Designing a minibinder against a DUF4440 protein

The target was a DUF4440 domain-containing protein from Rhodobacterales.

Target sequence: MIYEQYAEAWDTQNADLLGSLCHPNLEMIMHSSGTVVSKAEYIERLGPMMQKIKPENRRCLYENEDVLIMHFLIPFPNGTKDAVLYYIQKENGLMRRIETGSTPLNKG

Starting binder sequence: SKYYSAEERREARFFERMGFTNAEVIEMLKRRRERKAGELSEEDFRRISEFIAVLEKNPDEEISEENIYALIELARKAFGPGYFSTFQ

Predicted complex (target, then binder):
Amino acid sequence: MIYEQYAEAWDTQNADLLGSLCHPNLEMIMHSSGTVVSKAEYIERLGPMMQKIKPENRRCLYENEDVLIMHFLIPFPNGTKDAVLYYIQKENGLMRRIETGSTPLNKG
Amino acid sequence: SKYYSAEERREARFFERMGFTNAEVIEMLKRRRERKAGELSEEDFRRISEFIAVLEKNPDEEISEENIYALIELARKAFGPGYFSTFQ
């Protein structure tokens, strides 16, 4: 079960902890393009973002040995927010494949 | 004249929402340049380095809209599309 460690990584802005939750062969699926992003690229992209954003209203919708599904809000520094749904497939207790979708909550 | 795709405008909007300073963008570019050094052409390596030098002139300022779009074009050429899209 990795939900609480994932939450801790974001709440403490700890990219190394987040990386420790990732399977070496992680595939992050970019929802809009279908592009597959590797573990190294995922952590590289999220590191700067983690320093400026702390997710809000995080909920674990479901978790077992194979799957973690969660929902949260991303409050951007400019005051706007997105709602995010994360579908995570696990292998050996680590994030192996991530699919996500987001919805803007405010236009302004 | 410049014409930007819907995807490029989406990436620029994400970047604007984040409010990165030029110094933060420089750090991101330096890390990516290092990681991709074996894959970058000499021309792309040079263009990244020149863009970093432009940003270094005012490191504490928030990156301008003009420079966000320049960054997106540079990144698409050197690193591939969608480099600055996260959660989208």

All structures and outcomes here were predicted rather than measured, and real binding may differ.

The first mutant combined F14S, E24R and R32M, and was expected to bind more weakly than the starting design. That design remained the reference, meaning the best so far and the base for further edits. S14 lost the phenylalanine's contact with target M49 and F76, while R24 and M32 gave up salt bridges to target K52 and E44, respectively. Any of these losses could have contributed.

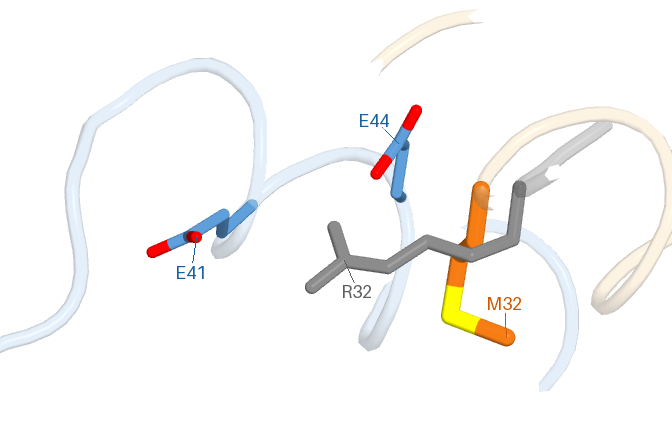
R32M near target E41 and E44, with the old side chain gray, the new one orange and target residues blue. These views use one predicted model apiece and draw its polar contacts as dashes; the text counts only contacts that most of the models share.

With R35Y, G82E and F87V, the modelled interface was less stable. In the binder's tail, F87 had nestled among hydrophobic target residues, including W10, L46, M49 and I74. Valine only grazed target M30, suggesting it was too short to fill that pocket. Y35 also lost the salt bridges to target E41 and E44.

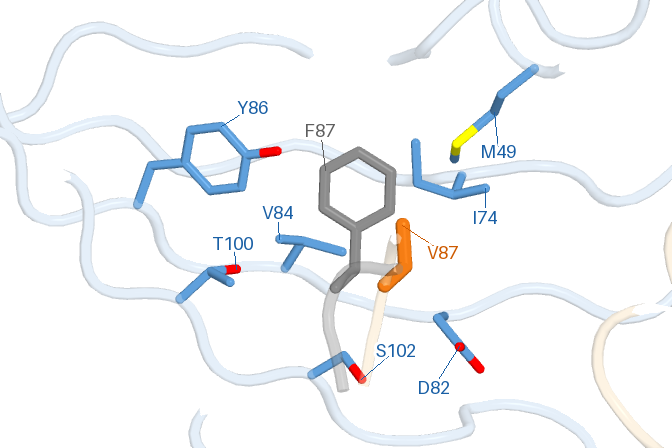
F87V with target M49, I74, V84 and Y86.

The predicted affinity of the F14M, Y83E and F87H mutant sank below the reference. The more polar H87 lost the pocket contacts, and M14 had no lasting hold on the target. E83 gained a salt bridge to target R45 but sat near target E41 and E44, whose negative charges may have repelled it.

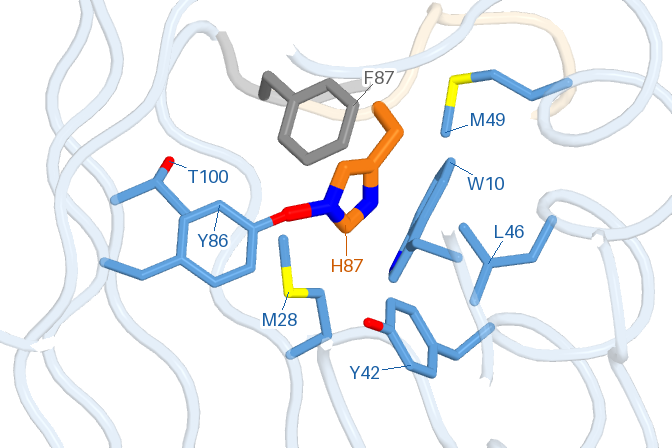
F87H with target W10, M28, L46 and M49.

Against the reference, F14M with Q88L was predicted to bind about equally well. M14 again lost contact. L88 exchanged backbone hydrogen bonds with target H31 and S32 for hydrophobic contacts around target W10, L46 and I74, possibly offsetting the losses. Neither edit was kept.

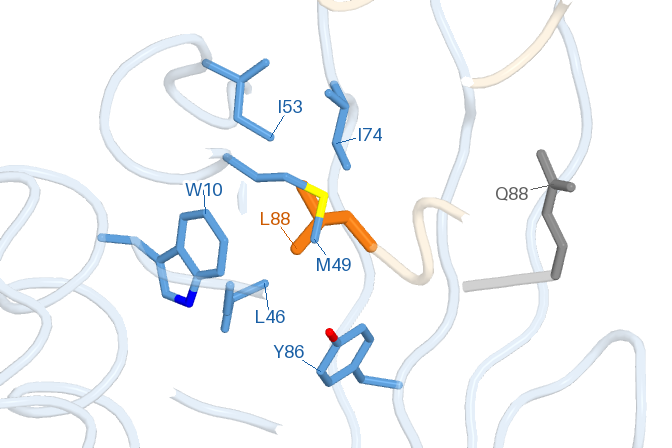
Q88L near target W10, L46 and I74, with the old binder overlaid on the new pose.

Given R17E and R35M, the model expected diminished binding. In the binder's first helix, E17 still lay against target F76 and N78, but put a negative charge beside target D82, the arginine's former salt-bridge partner. That repulsion was a plausible cause, although M35 also surrendered salt bridges to target E41 and E44.

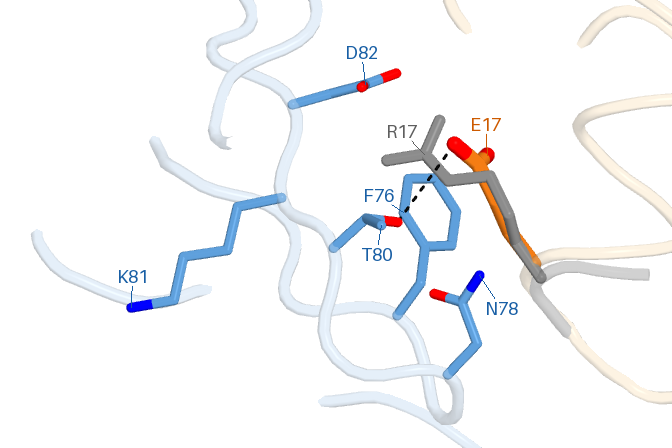
R17E with target F76, N78 and D82.

After F20Y and E24K, the computed interface was less stable. Y20 preserved contact with target P48 and K52 and added a hydrogen bond to the backbone of target M49. The likelier problem was the charge reversal at binder position 24, which removed the salt bridge to target K52.

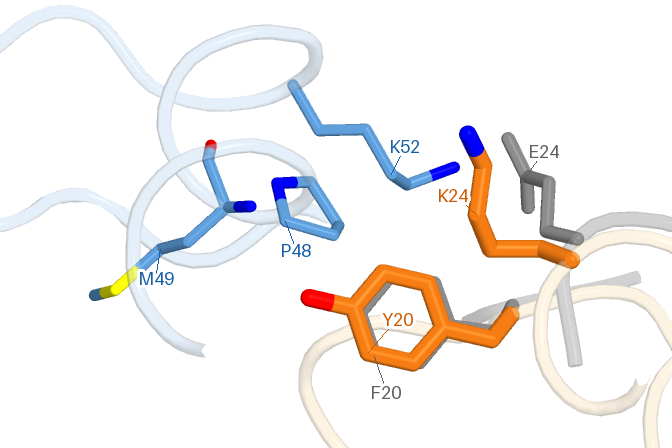
F20Y and E24K with target P48, M49 and K52.

For the R17H, R32Y and K36N mutant, predicted affinity fell far below the reference. The binder could not be placed reliably, leaving its new contacts unknown. R17 and R32 had paired with target D82 and E44, so removing them together may have loosened separate parts of the interface.

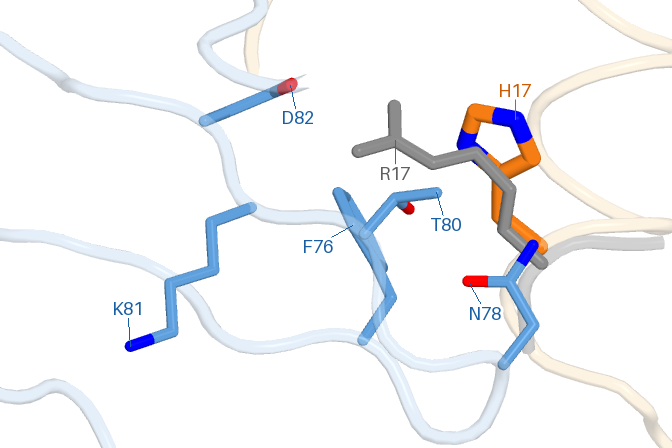
R17H with target F76, N78 and D82.

F14A with R35N came out roughly equivalent to the reference in predicted binding, and was not kept. A14 lost its target contacts, while N35 replaced salt bridges with a hydrogen bond to target E44. New contacts from binder G19 to target K52 and binder R31 to target E44 may have compensated. Neither F14 nor R35 appeared indispensable.

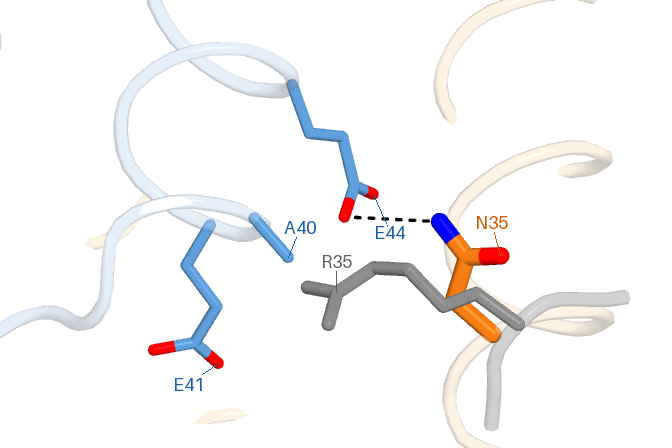
R35N with target A40, E41 and E44.

Given R10E, F14L, R17K and K36L, weaker binding was expected. K17 retained the salt bridge to target D82 but lost the hydrogen bond to target T80. E10, L14 and L36 made no consistent contacts. Since R10 and K36 had only skimmed the target and losing F14 had been tolerated, the contacts offered no clear explanation.

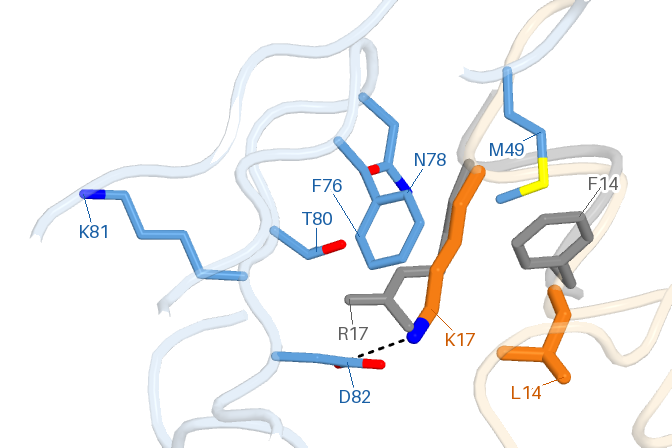
R17K and F14L with target M49, F76, T80 and D82.

The modelled interface after G19I, F20W and F45L was more stable, and this mutant became the reference. In the loop after the binder's first helix, glycine had hardly reached the target. I19 rested against target P77 and N78, and its backbone hydrogen-bonded to target K52. W20 kept a ring against target P48 and K52, while binder L45 lay outside the interface. Extra loop packing may have helped, though no edit was tested alone.

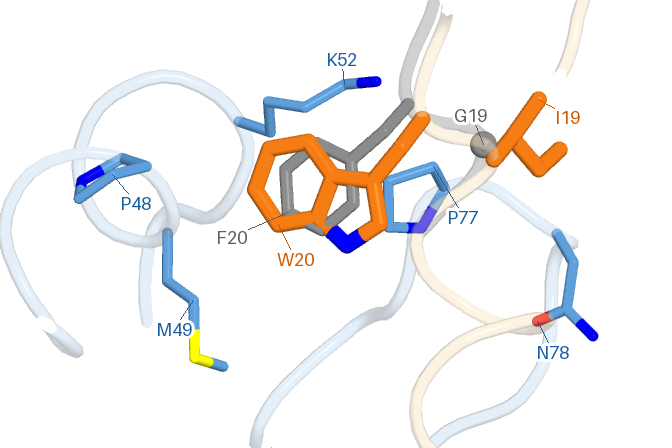
F20W and G19I with target P48, K52, P77 and N78.

The R17K and F87L mutant's predicted affinity stayed about level with the new reference, so neither edit was carried forward. Lysine again preserved the salt bridge to target D82. Leucine reached less of the pocket than phenylalanine but, unlike valine or histidine, held on to target L46 and M49, which apparently sufficed.

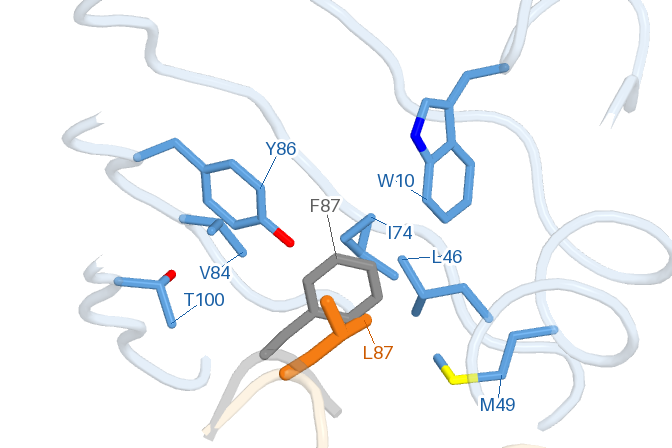
F87L with target W10, L46, M49 and I74.

Compared with the reference, E7D with T86M gave stronger predicted binding, and both edits were kept. T86 had touched target L46 and M49, and the longer, more hydrophobic methionine extended that contact to target M28, Y42 and R45. This seemed the likelier source of the gain, since D7 did not engage the target.

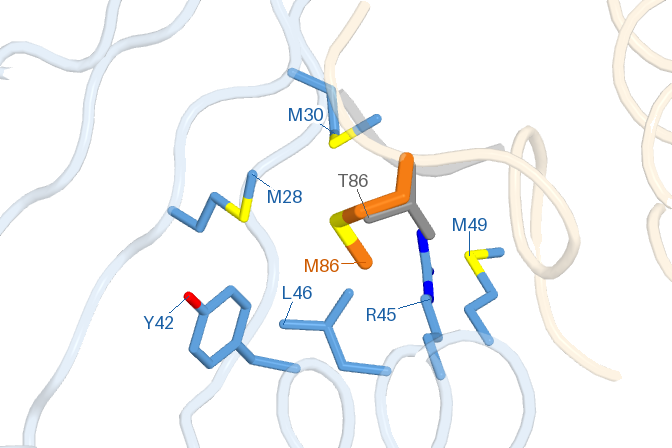
T86M with target M28, Y42, R45, L46 and M49.

Given R32H and Y83D, the model expected greatly diminished binding and found no dependable arrangement for the complex. R32 had formed salt bridges with target E41 and E44, and Y83 had hydrogen-bonded to target E44. A mostly neutral histidine and a negative aspartate were probably poor partners for this acidic patch.

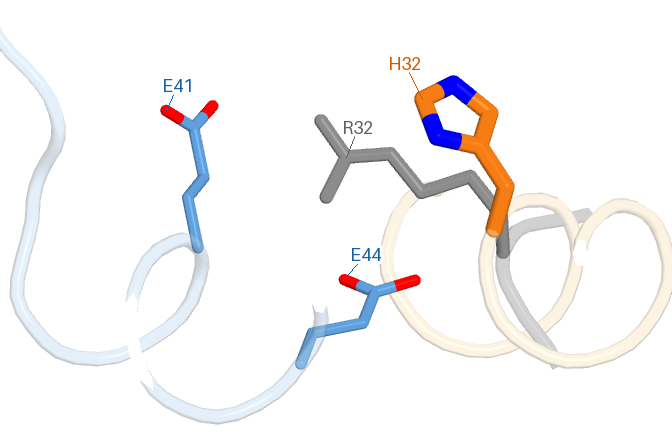
R32H near target E41 and E44, with the mutant overlaid on the earlier pose.

After R17Q, I19F and Q88W, the computed interface was far less stable. F19 kept the isoleucine's contacts, but neutral Q17 lost the salt bridge to target D82. W88 abandoned the backbone bonds to target H31 and S32 and entered the hydrophobic pocket, while binder M86 lost contact with target Y42 and R45. The bulky ring may have disrupted a tail that already fitted well.

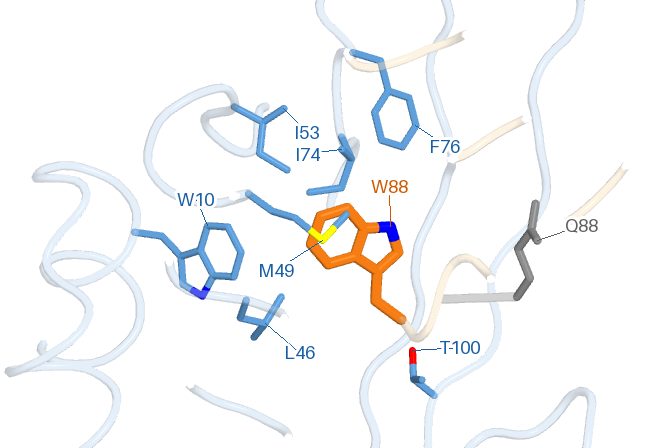
Q88W near target W10, L46 and I74, with the old binder overlaid on the new pose.

The predicted affinity of the M18Y, S85M and F87Y mutant dropped far below the reference, and the binder docked differently. M18 had lain among target M49, K52, I53, F76 and P77, whereas Y18 found no stable partner. Binder Y87 left the pocket for target I29, and binder M85 met target Y87 and Q89. Tyrosine's polar hydroxyl may have suited neither hydrophobic site.

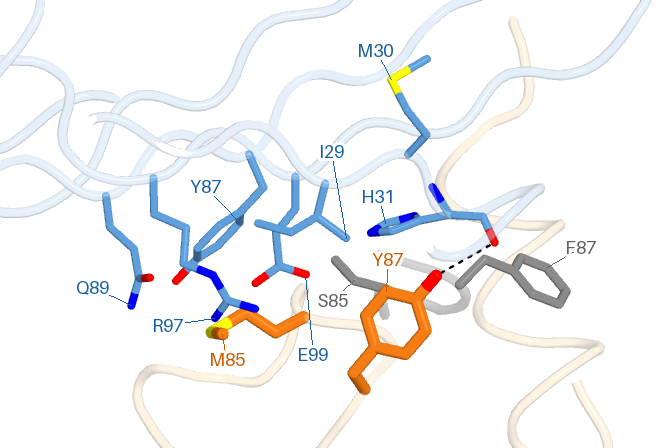
F87Y and S85M near target I29, Y87 and Q89, with the old binder overlaid on the new pose.

Against the reference, K36L, L71A, Y83M and S85A together were predicted to bind more strongly, and all were kept. M83 lost the tyrosine's hydrogen bonds, but the backbones of binder A85 and P81 gained bonds to target R45, and binder R31 settled against target E44. L36 and A71 stayed off the interface. A better-seated tail may have outweighed binder R32 moving near the like-charged target R45.

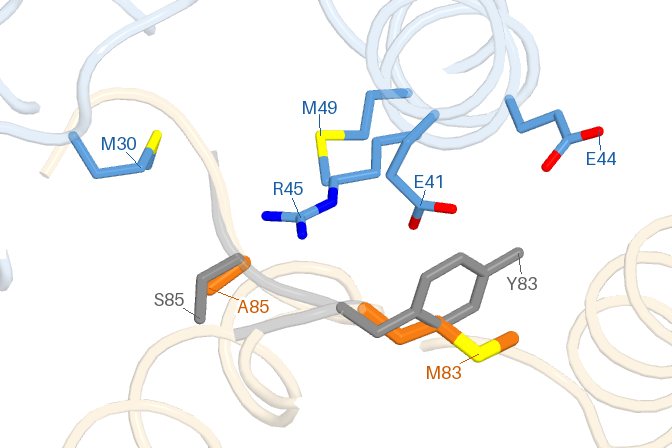
Y83M and S85A with target E41, E44 and R45.

This last mutant was the best overall, with far stronger predicted binding than the start. It carried E7D, G19I, F20W, K36L, F45L, L71A, Y83M, S85A and T86M.

Final binder sequence: SKYYSADERREARFFERMIWTNAEVIEMLKRRRERLAGELSEEDLRRISEFIAVLEKNPDEEISEENIYAAIELARKAFGPGMFAMFQ

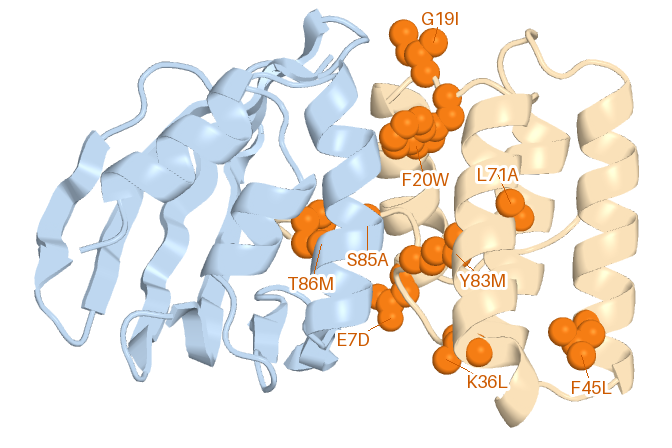
The final complex, with the target pale blue, the binder pale orange and side chains changed from the start as orange spheres.

The predictions favored a binder whose tail filled the target's hydrophobic pocket, with methionine at 86 and phenylalanine, or perhaps leucine, at 87. Around them, the backbones of binder P81, G82 and A85 held target R45, and that of Q88 paired with target H31 and S32. Binder M18, I19 and W20 supplied further hydrophobic bulk around target P48, M49, K52 and P77.

They also favored complementary charges: a positive residue at binder 17 for target D82, a negative one at 24 for target K52, and arginine at 32 for target E41 and E44. Binder F14 and R35 were more replaceable. Although edits always came in groups, the predictions argued against removing the charges at binder 17, 24 or 32, and against acids at 83, tyrosine at 18, tryptophan at 88, and valine, histidine or tyrosine at 87.